An arginine stands out from a proline-rich loop of this target, an IclR-family transcriptional regulator from Gammaproteobacteria. The starting nanobody meets it with acidic side chains, while its CDR3 lies along neighbouring loops.

Target sequence: MIDTTITIPKDQKQGISSLELGLKILEHIAEYGKPITLKALAELSEMSPSRLHKYLVSLVKLGYISQQSDSKYTLATSSLKIGISALRLIDPIQSAFLCAEKLHREYDRTITVAIWNGNYPLVIKWLDSSRSLNVNIRLGSQLSPFTSASGRIFLAFLPDQRRQEIVDEFFANPPALPRHMGQPLNKSEFMKLLEEIREEKVCRFMQDYLPDINVVSAPIFDVDNNISSIINLLGQTSDTPVEKGSIYEQAVLHACQTATQQLRGYS

Starting nanobody: QVQLQESGGGLVQAGGSLRLSCVASGRIDSEVEMVWFRQAPGKERKFVAAILNGRIDYAESVKGRFTISRDNAKNTVHLQMNSLKPEDTAVYYCHSARAGLVEGYWGKGTQVTVSS

Modelled complex:
């Protein structure tokens, strides 16, 4: 049995080591995602079971965890109260804006943030690049759910019945011509594309918006796994590759993952 | 806000030609997609041809027979229909939308009838 100790840097701003360890133990329980045994938790925490047990006694006493009839530990009421209070203070849109601003500074491409207004994506942030694009999308634009990357992501993550209603209504009298890789889509092909977007959590437009503009978009999720917002990156096809594995695809995915982690309480 | 007016429909014999026009009351530029649709009696409205900033697409059933073009100075899109067949009989509708945006407009349609 290896008894490992968490090492805390020694500096002039010392905290309380037992508090830091107790909170890290609580974080391990939260991240495990299901009830956890003392043994498994001791391994994650790199400490002896007897030392760990003393922390668990305090966490149970204060209601942050509970021990089930099978002796496993799980989060309890005090953790819920703290999490709900923190959630009420988090501004999901501000998190998206900060990540979009960082993305814009690092890559100098046009960056937008969109939310779902109930029927359409709504552009709520517009960060133009030094290489201004000649496009009609602006702050306040309502985007098509079918011919915009933001729209397809929102459709992919809507509840099944709502998605089906919107798609059926559109293809009954299509007011636009949705495309993939420049080719028009029928309803069946469009639904298949939404499944791929749901799996990959990214939408890539190459010749699907304007012929000379590439778009890559990804969702930001809240703590309940609901889509909160979307970050879009736009650029000319000549200098903005967005295919799978490209630098711009990876940049947008990372920005959205960071924003999602912030909403879910991870740093 | 944008009104579209189709014209040029009519009765024609199989193998004949017609030229449809759609005039828009608003500006047509490189970000406006203009689309022709058609609807036969009792059938769904179907895509015929589209034009956006030089990109042109045709439904397979009309490829090689129909030609879409536009005159941005006159805010007009045309559909030249050659080698017409009875199955081309339909009301032809013009549609206008800015790429990526939700806002779009329909014309009132023009009847094309192709007799055997």
């Amino acid at each position: 049995m290896i008894d490992t100790t968490i090492t805390i840097p020694k500096d002039q701003k010392q905290g309380i080591s037992s508090l830091e360890l107790g909170l890290k133990i609580l974080e391990h329980i939260a991240e495990y995602g299901k009830p956890i045994t003392l043994k498994a938790l001791a391994e994650l925490s790199e400490m002896s079971p007897s030392r760990l047990h003393k922390y668990l006694v305090s966490l149970v006493k204060l209601g942050y965890i509970s021990q089930q009839s099978d002796s496993k530990y799980t989060l309890a009421t005090s953790s819920l109260k703290i999490g709900i209070s923190a959630l009420r203070l988090i501004d999901p849109i501000q998190s998206a804006f900060l990540c979009a601003e960082k993305l814009h500074r690092e890559y100098d491409r046009t960056i937008t943030v969109a939310i779902w207004n109930g029927n359409y994506p709504l552009v709520i942030k517009w960060l133009d690049s030094s290489r201004s694009l000649n496009v009609n999308i602006r702050l306040g634009s309502q985007l098509s759910p079918f011919t915009s990357a933001s729209g397809r992501i929102f459709l992919a993550f809507l509840p099944d019945q709502r998605r089906q209603e919107i798609v059926d209504e559109f293809f009954a009298n299509p007011p636009a011509l949705p495309r993939h890789m420049g080719q028009p889509l029928n309803k069946s092909e469009f639904m298949k594309l939404l499944e791929e977007i749901r799996e990959e959590k990214v939408c890539r437009f190459m010749q699907d918006y304007l012929p000379d503009i590439n778009v890559v978009s990804a969702p930001i999720f809240d703590v309940d796994n609901n889509i909160s917002s979307i970050i879009n990156l736009l650029g000319q096809t000549s200098d903005t590759p967005v295919e799978k594995g490209s630098i711009y695809e990876q940049a947008v995915l990372h920005a959205c993952q960071t924003a999602t982690q912030q909403l879910r309480g991870y740093s | 806000q944008v009104q579209l007016q189709e014209s040029g429909g009519g009765l024609v014999q199989a193998g004949g030609s017609l030229r449809l026009s759609c005039v828009a009351s608003g500006r047509i530029d490189s970000e406006v997609e203009m689309v022709w649709f058609r609807q036969a009696p009792g059938k769904e409205r179907k895509f015929v041809a589209a034009i956006l900033n030089g990109r042109i697409d045709y439904a397979e059933s009309v490829k090689g027979r129909f030609t879409i073009s536009r005159d941005n100075a006159k805010n007009t899109v045309h559909l030249q229909m050659n080698s017409l067949k009875p199955e081309d009989t339909a009301v032809y509708y013009c549609h206008s939308a800015r790429a990526g945006l939700v806002e779009g407009y329909w014309g009132k349609g023009t009847q094309v009838t192709v007799s055997s």

Every structure and every effect on binding described here comes from computation, not experiment. Residues are numbered sequentially along each chain, with no antibody numbering scheme. Each trial makes one or more swaps in the nanobody and is compared with the reference, the best design up to that point.

## Trial 1: E31D

What does a shorter acid do in CDR1? The binder's E31 lies against the target's V135, N136 and L210, and hydrogen-bonds to both the side chain and backbone of N136.

With E31D, predicted binding is improved, and this design becomes the reference. D31 keeps a hydrogen bond to N136 and the contact with L210 but gives up the rest, so the contacts alone don't explain the gain. Perhaps the shorter, less flexible side chain is easier to hold in place.

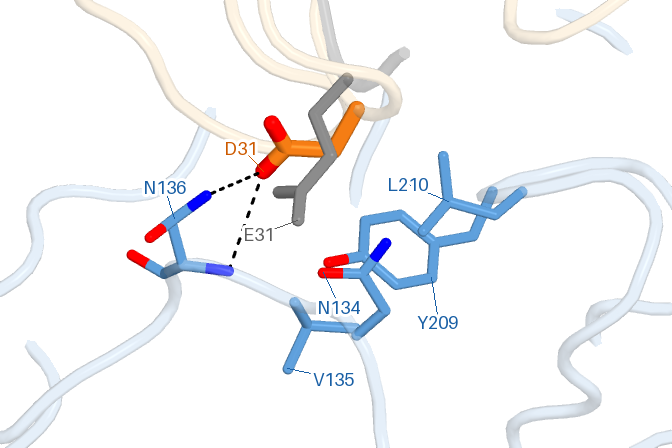
E31D beside the target's V135, N136 and L210, with the old side chain in gray, the new one in orange and target residues in blue. Only one of the repeated predictions is pictured each time, with dashes for its possible hydrogen bonds; the text counts only contacts that most of the models share.

## Trial 2: D57N and G100F

What happens when a CDR2 acid turns neutral and a CDR3 glycine gains a ring? The binder's D57 forms a salt bridge with that arginine, the target's R179, and G100 makes a backbone-to-backbone hydrogen bond with the target's S144.

The pair ranks far worse, and no reliable bound structure emerges. The lost charge, the added bulk or both could be responsible.

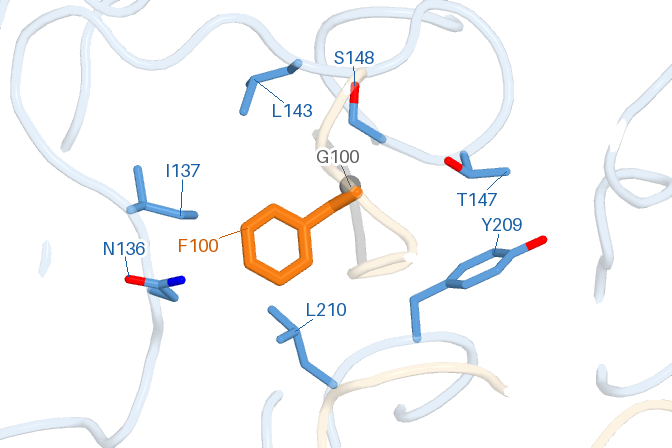
G100F among the target's I137, T147, S148 and Y209.

## Trial 3: A99M and V102I

How does CDR3 take to larger hydrophobic side chains? A99 rests on the target's Y209 and L210. V102 sits against the target's Y120 and Q142, and its backbone hydrogen-bonds to that of Q142.

Predicted affinity increases, and both swaps are carried forward. M99 and I102 keep the same partners, and G100 now also has a backbone hydrogen bond to the target's T147. Fuller coverage of the same surfaces may help, though this trial cannot divide the credit.

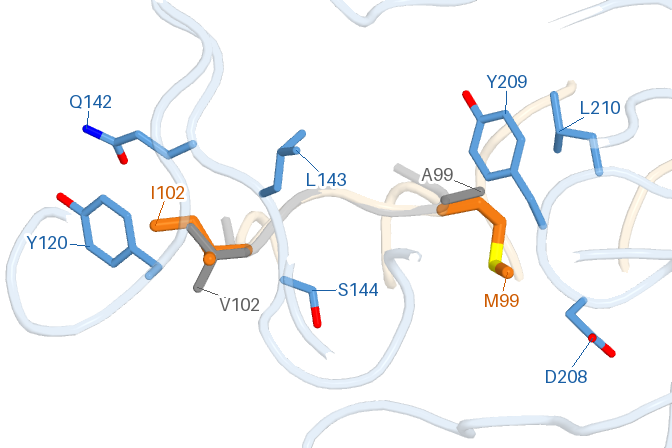
V102I and A99M with the target's Y120, Q142, Y209 and L210.

## Trial 4: M99A

What if position 99 returns to alanine while I102 stays? In the reference, M99 leans on the target's Y209 and L210.

Predicted binding is essentially unchanged, so the reference keeps M99. Alanine touches the same residues, although the bond from G100 to T147 disappears. Since methionine adds little here, V102I probably supplied most of the previous gain, perhaps by fitting more snugly against Y120 and Q142.

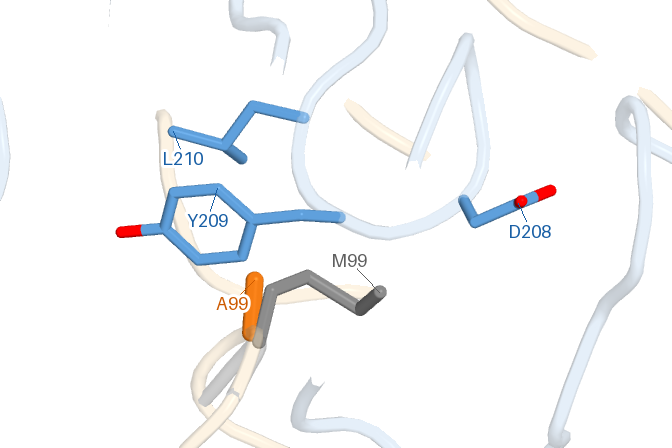
M99A next to the target's D208, Y209 and L210.

## Trial 5: R98N and G100T

Do small polar residues suit these CDR3 positions? R98 only grazes the target's N136, while G100 bonds through its backbone to the target's S144 and T147.

This design underperforms badly in silico and yields no dependable pose. Threonine branches close to the backbone and might crowd the loop, but its effect cannot be separated here from the loss of the arginine.

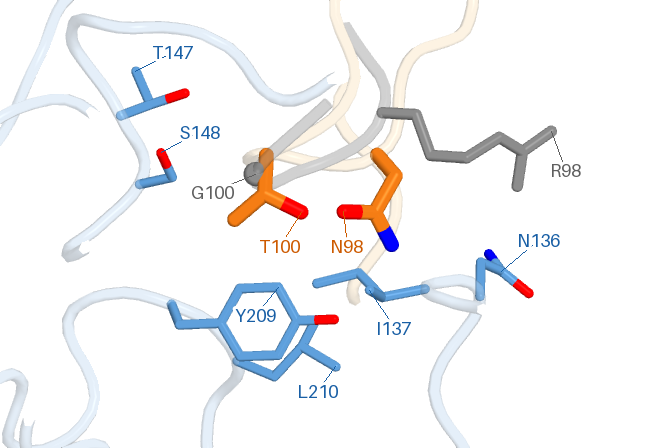
G100T and R98N near the target's N136, T147, S148 and Y209.

## Trial 6: E33L

Can leucine stand in for glutamate in CDR1? The binder's E33, like D57, forms a salt bridge with the target's R179.

Predicted binding is sharply reduced, and the complex cannot be modelled with confidence. Leucine is similar in size but offers the arginine neither a negative charge nor a hydrogen-bond acceptor. As this is the only swap, the salt bridge looks like an anchor of the interface.

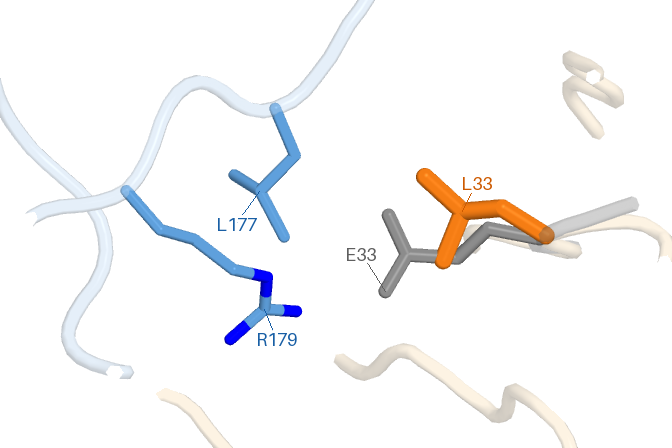
E33L laid onto the reference pose, near the target's L177 and R179.

## Trial 7: M99F

How about an aromatic ring at position 99? The methionine there contacts the target's Y209 and L210.

M99F ranks worse. The ring keeps Y209 but trades L210 for T147, and G100 loses its bond to T147. The binder's F47 also leaves the target's L177, while F37 and I102 pick up contacts. Alanine and methionine both fit this spot, so the broad, rigid ring may be nudging the binder into a poorer position.

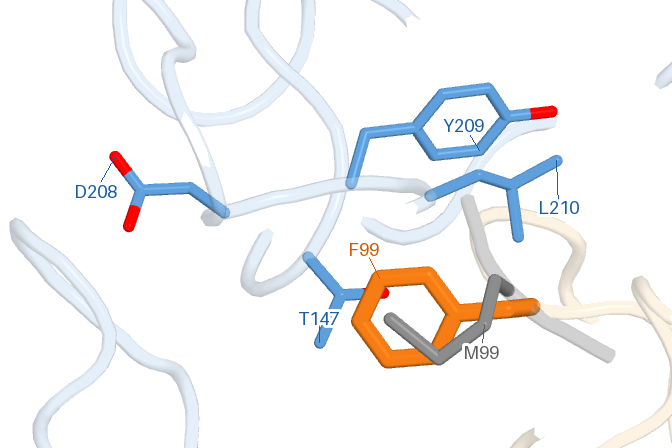
M99F beside the target's T147, Y209 and L210.

## Trial 8: R98S and G100W

What comes of shrinking one CDR3 residue and enlarging another? R98 brushes the target's N136, and the backbone of G100 is bonded to the target's S144 and T147.

Predicted affinity decreases steeply, with no trustworthy pose to inspect. Tryptophan would demand a lot of room where the loop runs close to the target, though R98S may contribute too.

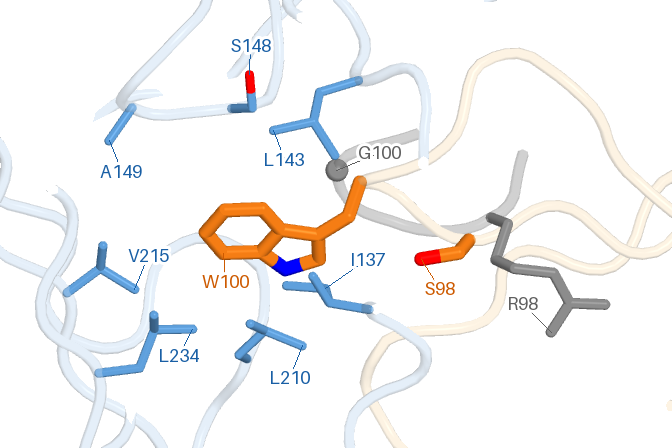
G100W and R98S with the target's I137, L143, S148 and L210.

## Trial 9: V35F

What does a ring do at position 35? The binder's V35, at the end of CDR1, makes no consistent contact with the target.

V35F outperforms the reference in silico and replaces it. F35 reaches the target's A176 and L177 in the proline-rich loop. New packing also appears from the binder's D31 to N136, F37 to P175 and D57 to L177, while W106 loses P174. The ring probably fills a gap that valine was too short to span, covering nonpolar surface.

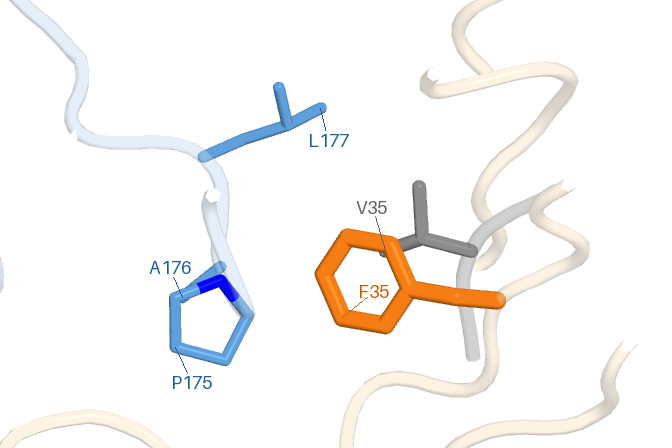
V35F against the target's P175, A176 and L177.

## Trial 10: A50P

Does proline make a difference in CDR2? The binder's A50 is in only faint contact with the target's L177.

The design ranks about the same, and the reference keeps A50. Proline touches L177 just as lightly, which suggests that either small residue fits without contributing much.

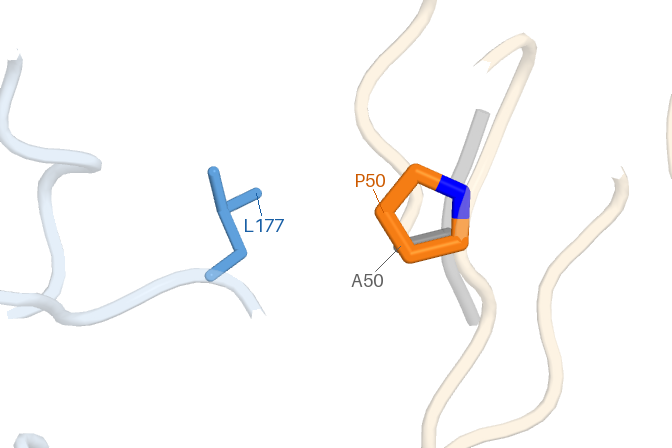
A50P near the target's L177.

## Trial 11: R55M and R98N

What follows from replacing two of the binder's arginines? R55, in CDR2, lies against the target's R179 despite their shared positive charge, and hydrogen-bonds to the backbone of the target's Q207. R98 now rests on the target's N136.

Predicted binding is greatly reduced, and no convincing pose is found. Methionine would remove the repulsion but also the bond to Q207, which may matter more. R98N could equally be the cause, since neither swap is tested alone.

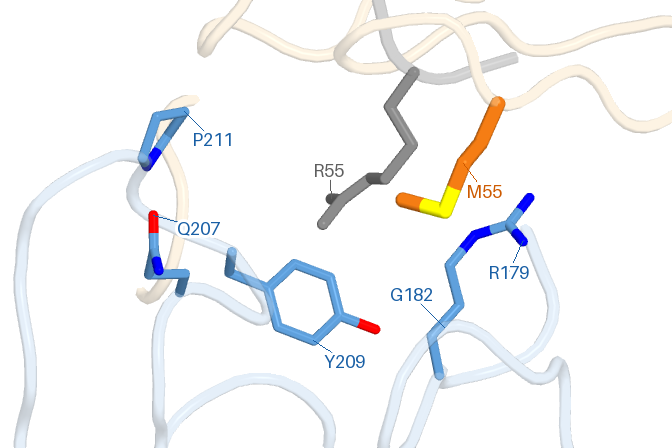
R55M near the target's R179, Q207 and P211.

## Trial 12: G100P and I102V

How does CDR3 respond to a proline and a return to valine? G100 bonds to the target's S144 and T147. I102 contacts the target's Y120 and Q142 and pairs with the Q142 backbone.

The combination ranks far worse, leaving the bound arrangement uncertain. Proline restricts the backbone and has no amide hydrogen to donate, so it is the likelier cause. Valine was compatible with the interface earlier, though it may add to the loss.

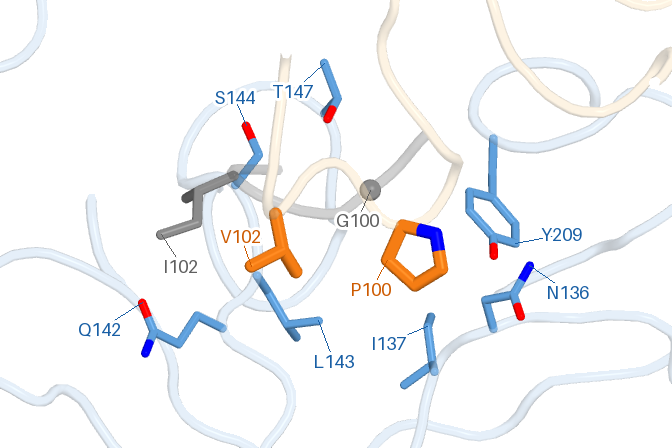
I102V and G100P laid onto the reference pose, by the target's Q142, S144 and T147.

## Trial 13: G100F

What does phenylalanine at position 100 do on its own? The glycine it replaces engages the target's S144 and T147 through backbone alone.

Predicted affinity decreases markedly. F100 keeps the S144 bond, loses the T147 bond and touches the target's V135, I137, S148, F205 and L210. The binder's S30 gains a hydrogen bond to N134, but packing is lost from D31 to N136, F35 to L177 and F37 to P174. The ring seems to find room by shifting the binder. This swap could account for trial 2, leaving the effect of D57N unknown.

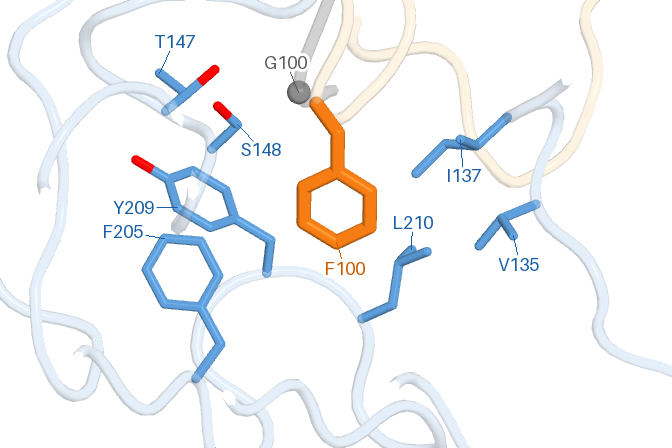
G100F among the target's V135, I137, S148, F205 and L210.

## Trial 14: F35W

What about a larger ring at position 35? F35 covers the target's A176 and L177.

Tryptophan underperforms in silico, so F35 stays. W35 touches the same residues, while the binder's D57 loses its contact with L177. With valine apparently too short and tryptophan perhaps too wide, phenylalanine seems the closest fit to this space.

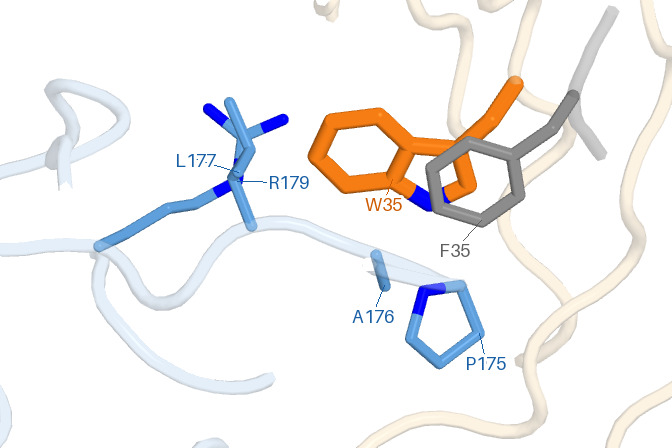
F35W by the target's A176, L177 and R179.

## Trial 15: G100T

How does a small side chain fare alone at position 100? Again the starting point is glycine, bonded to the target's S144 and T147.

G100T ranks far worse. Threonine preserves both bonds and adds packing against the target's T147, S148 and Y209. However, packing is lost from the binder's D31 to N136, F37 to P175 and M99 to L210. Even a modest side chain appears to unsettle the surrounding interface.

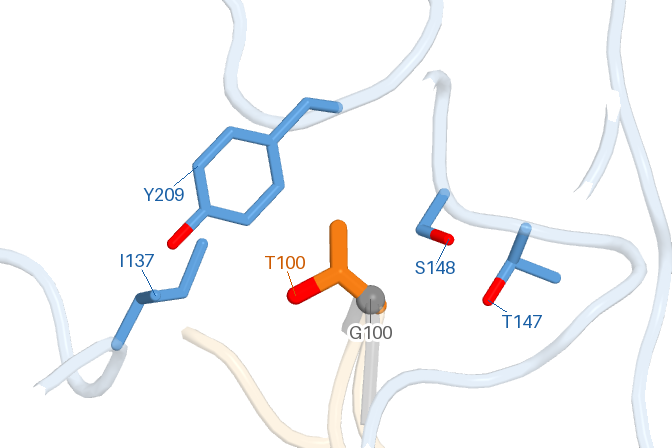
G100T with the target's T147, S148 and Y209.

## Trial 16: G100H

What does a polar ring bring to the same position? G100H puts one where glycine offers only its backbone bonds to the target's S144 and T147.

Predicted binding is strongly reduced. H100 keeps those bonds, adds another to the T147 backbone and touches T147, S148, F205 and Y209. Meanwhile the binder's D31 stops packing on N136, and both F35 and F47 lose L177. As with phenylalanine and threonine, local gains come with losses elsewhere, suggesting that the reference fit leaves no room for a side chain.

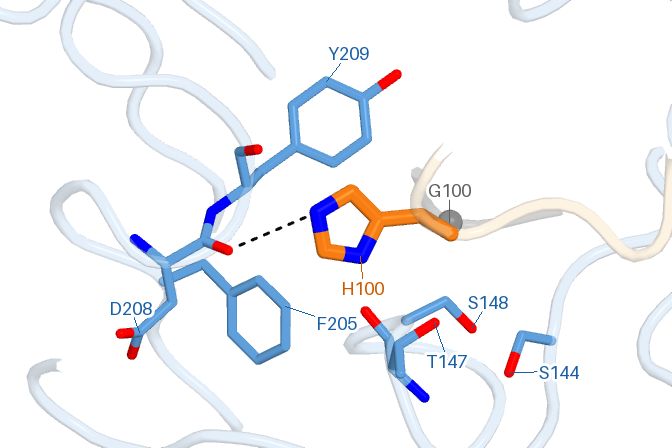
G100H near the target's S144, T147, F205 and Y209.

## What this target wants

The best design overall comes from trial 9 and carries E31D, V35F, A99M and V102I. It ranks far better than the starting nanobody, and its interface is predicted with confidence.

Final nanobody: QVQLQESGGGLVQAGGSLRLSCVASGRIDSDVEMFWFRQAPGKERKFVAAILNGRIDYAESVKGRFTISRDNAKNTVHLQMNSLKPEDTAVYYCHSARMGLIEGYWGKGTQVTVSS

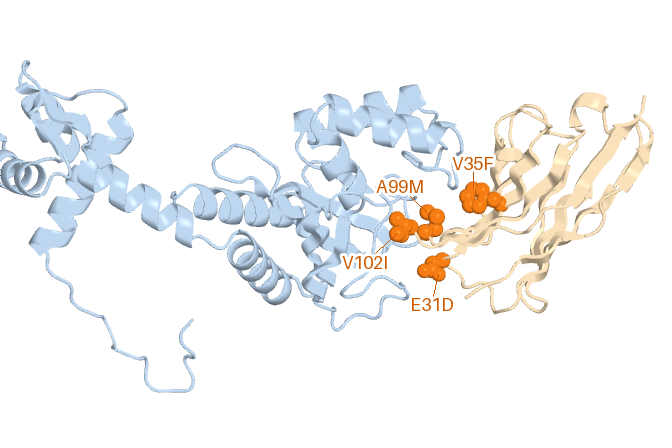
The whole final complex, with the target in pale blue, the binder in pale orange and side chains that differ from the start as orange spheres.

The predictions favor an acid at binder position 33, facing the target's R179. D57 shares that arginine, but like R55 and R98 it is never changed alone, so keeping these residues is simply the cautious choice. Beside the target's N136, aspartate at 31 is preferred to glutamate.

Along the target's P174 to L177 stretch, the models favor aromatic cover, with phenylalanine at 35 joining the binder's F37, F47, H95 and W106. Position 50 accepts alanine or proline.

In CDR3, they favor glycine at 100, bonded through its backbone to the target's S144 and T147, and probably isoleucine at 102 against Y120 and Q142. Either alanine or methionine at 99 suits the target's Y209 and L210.

The predictions argue against removing the charge at 33, placing phenylalanine at 99 or tryptophan at 35, and every replacement tried for G100, even those that make more contacts of their own.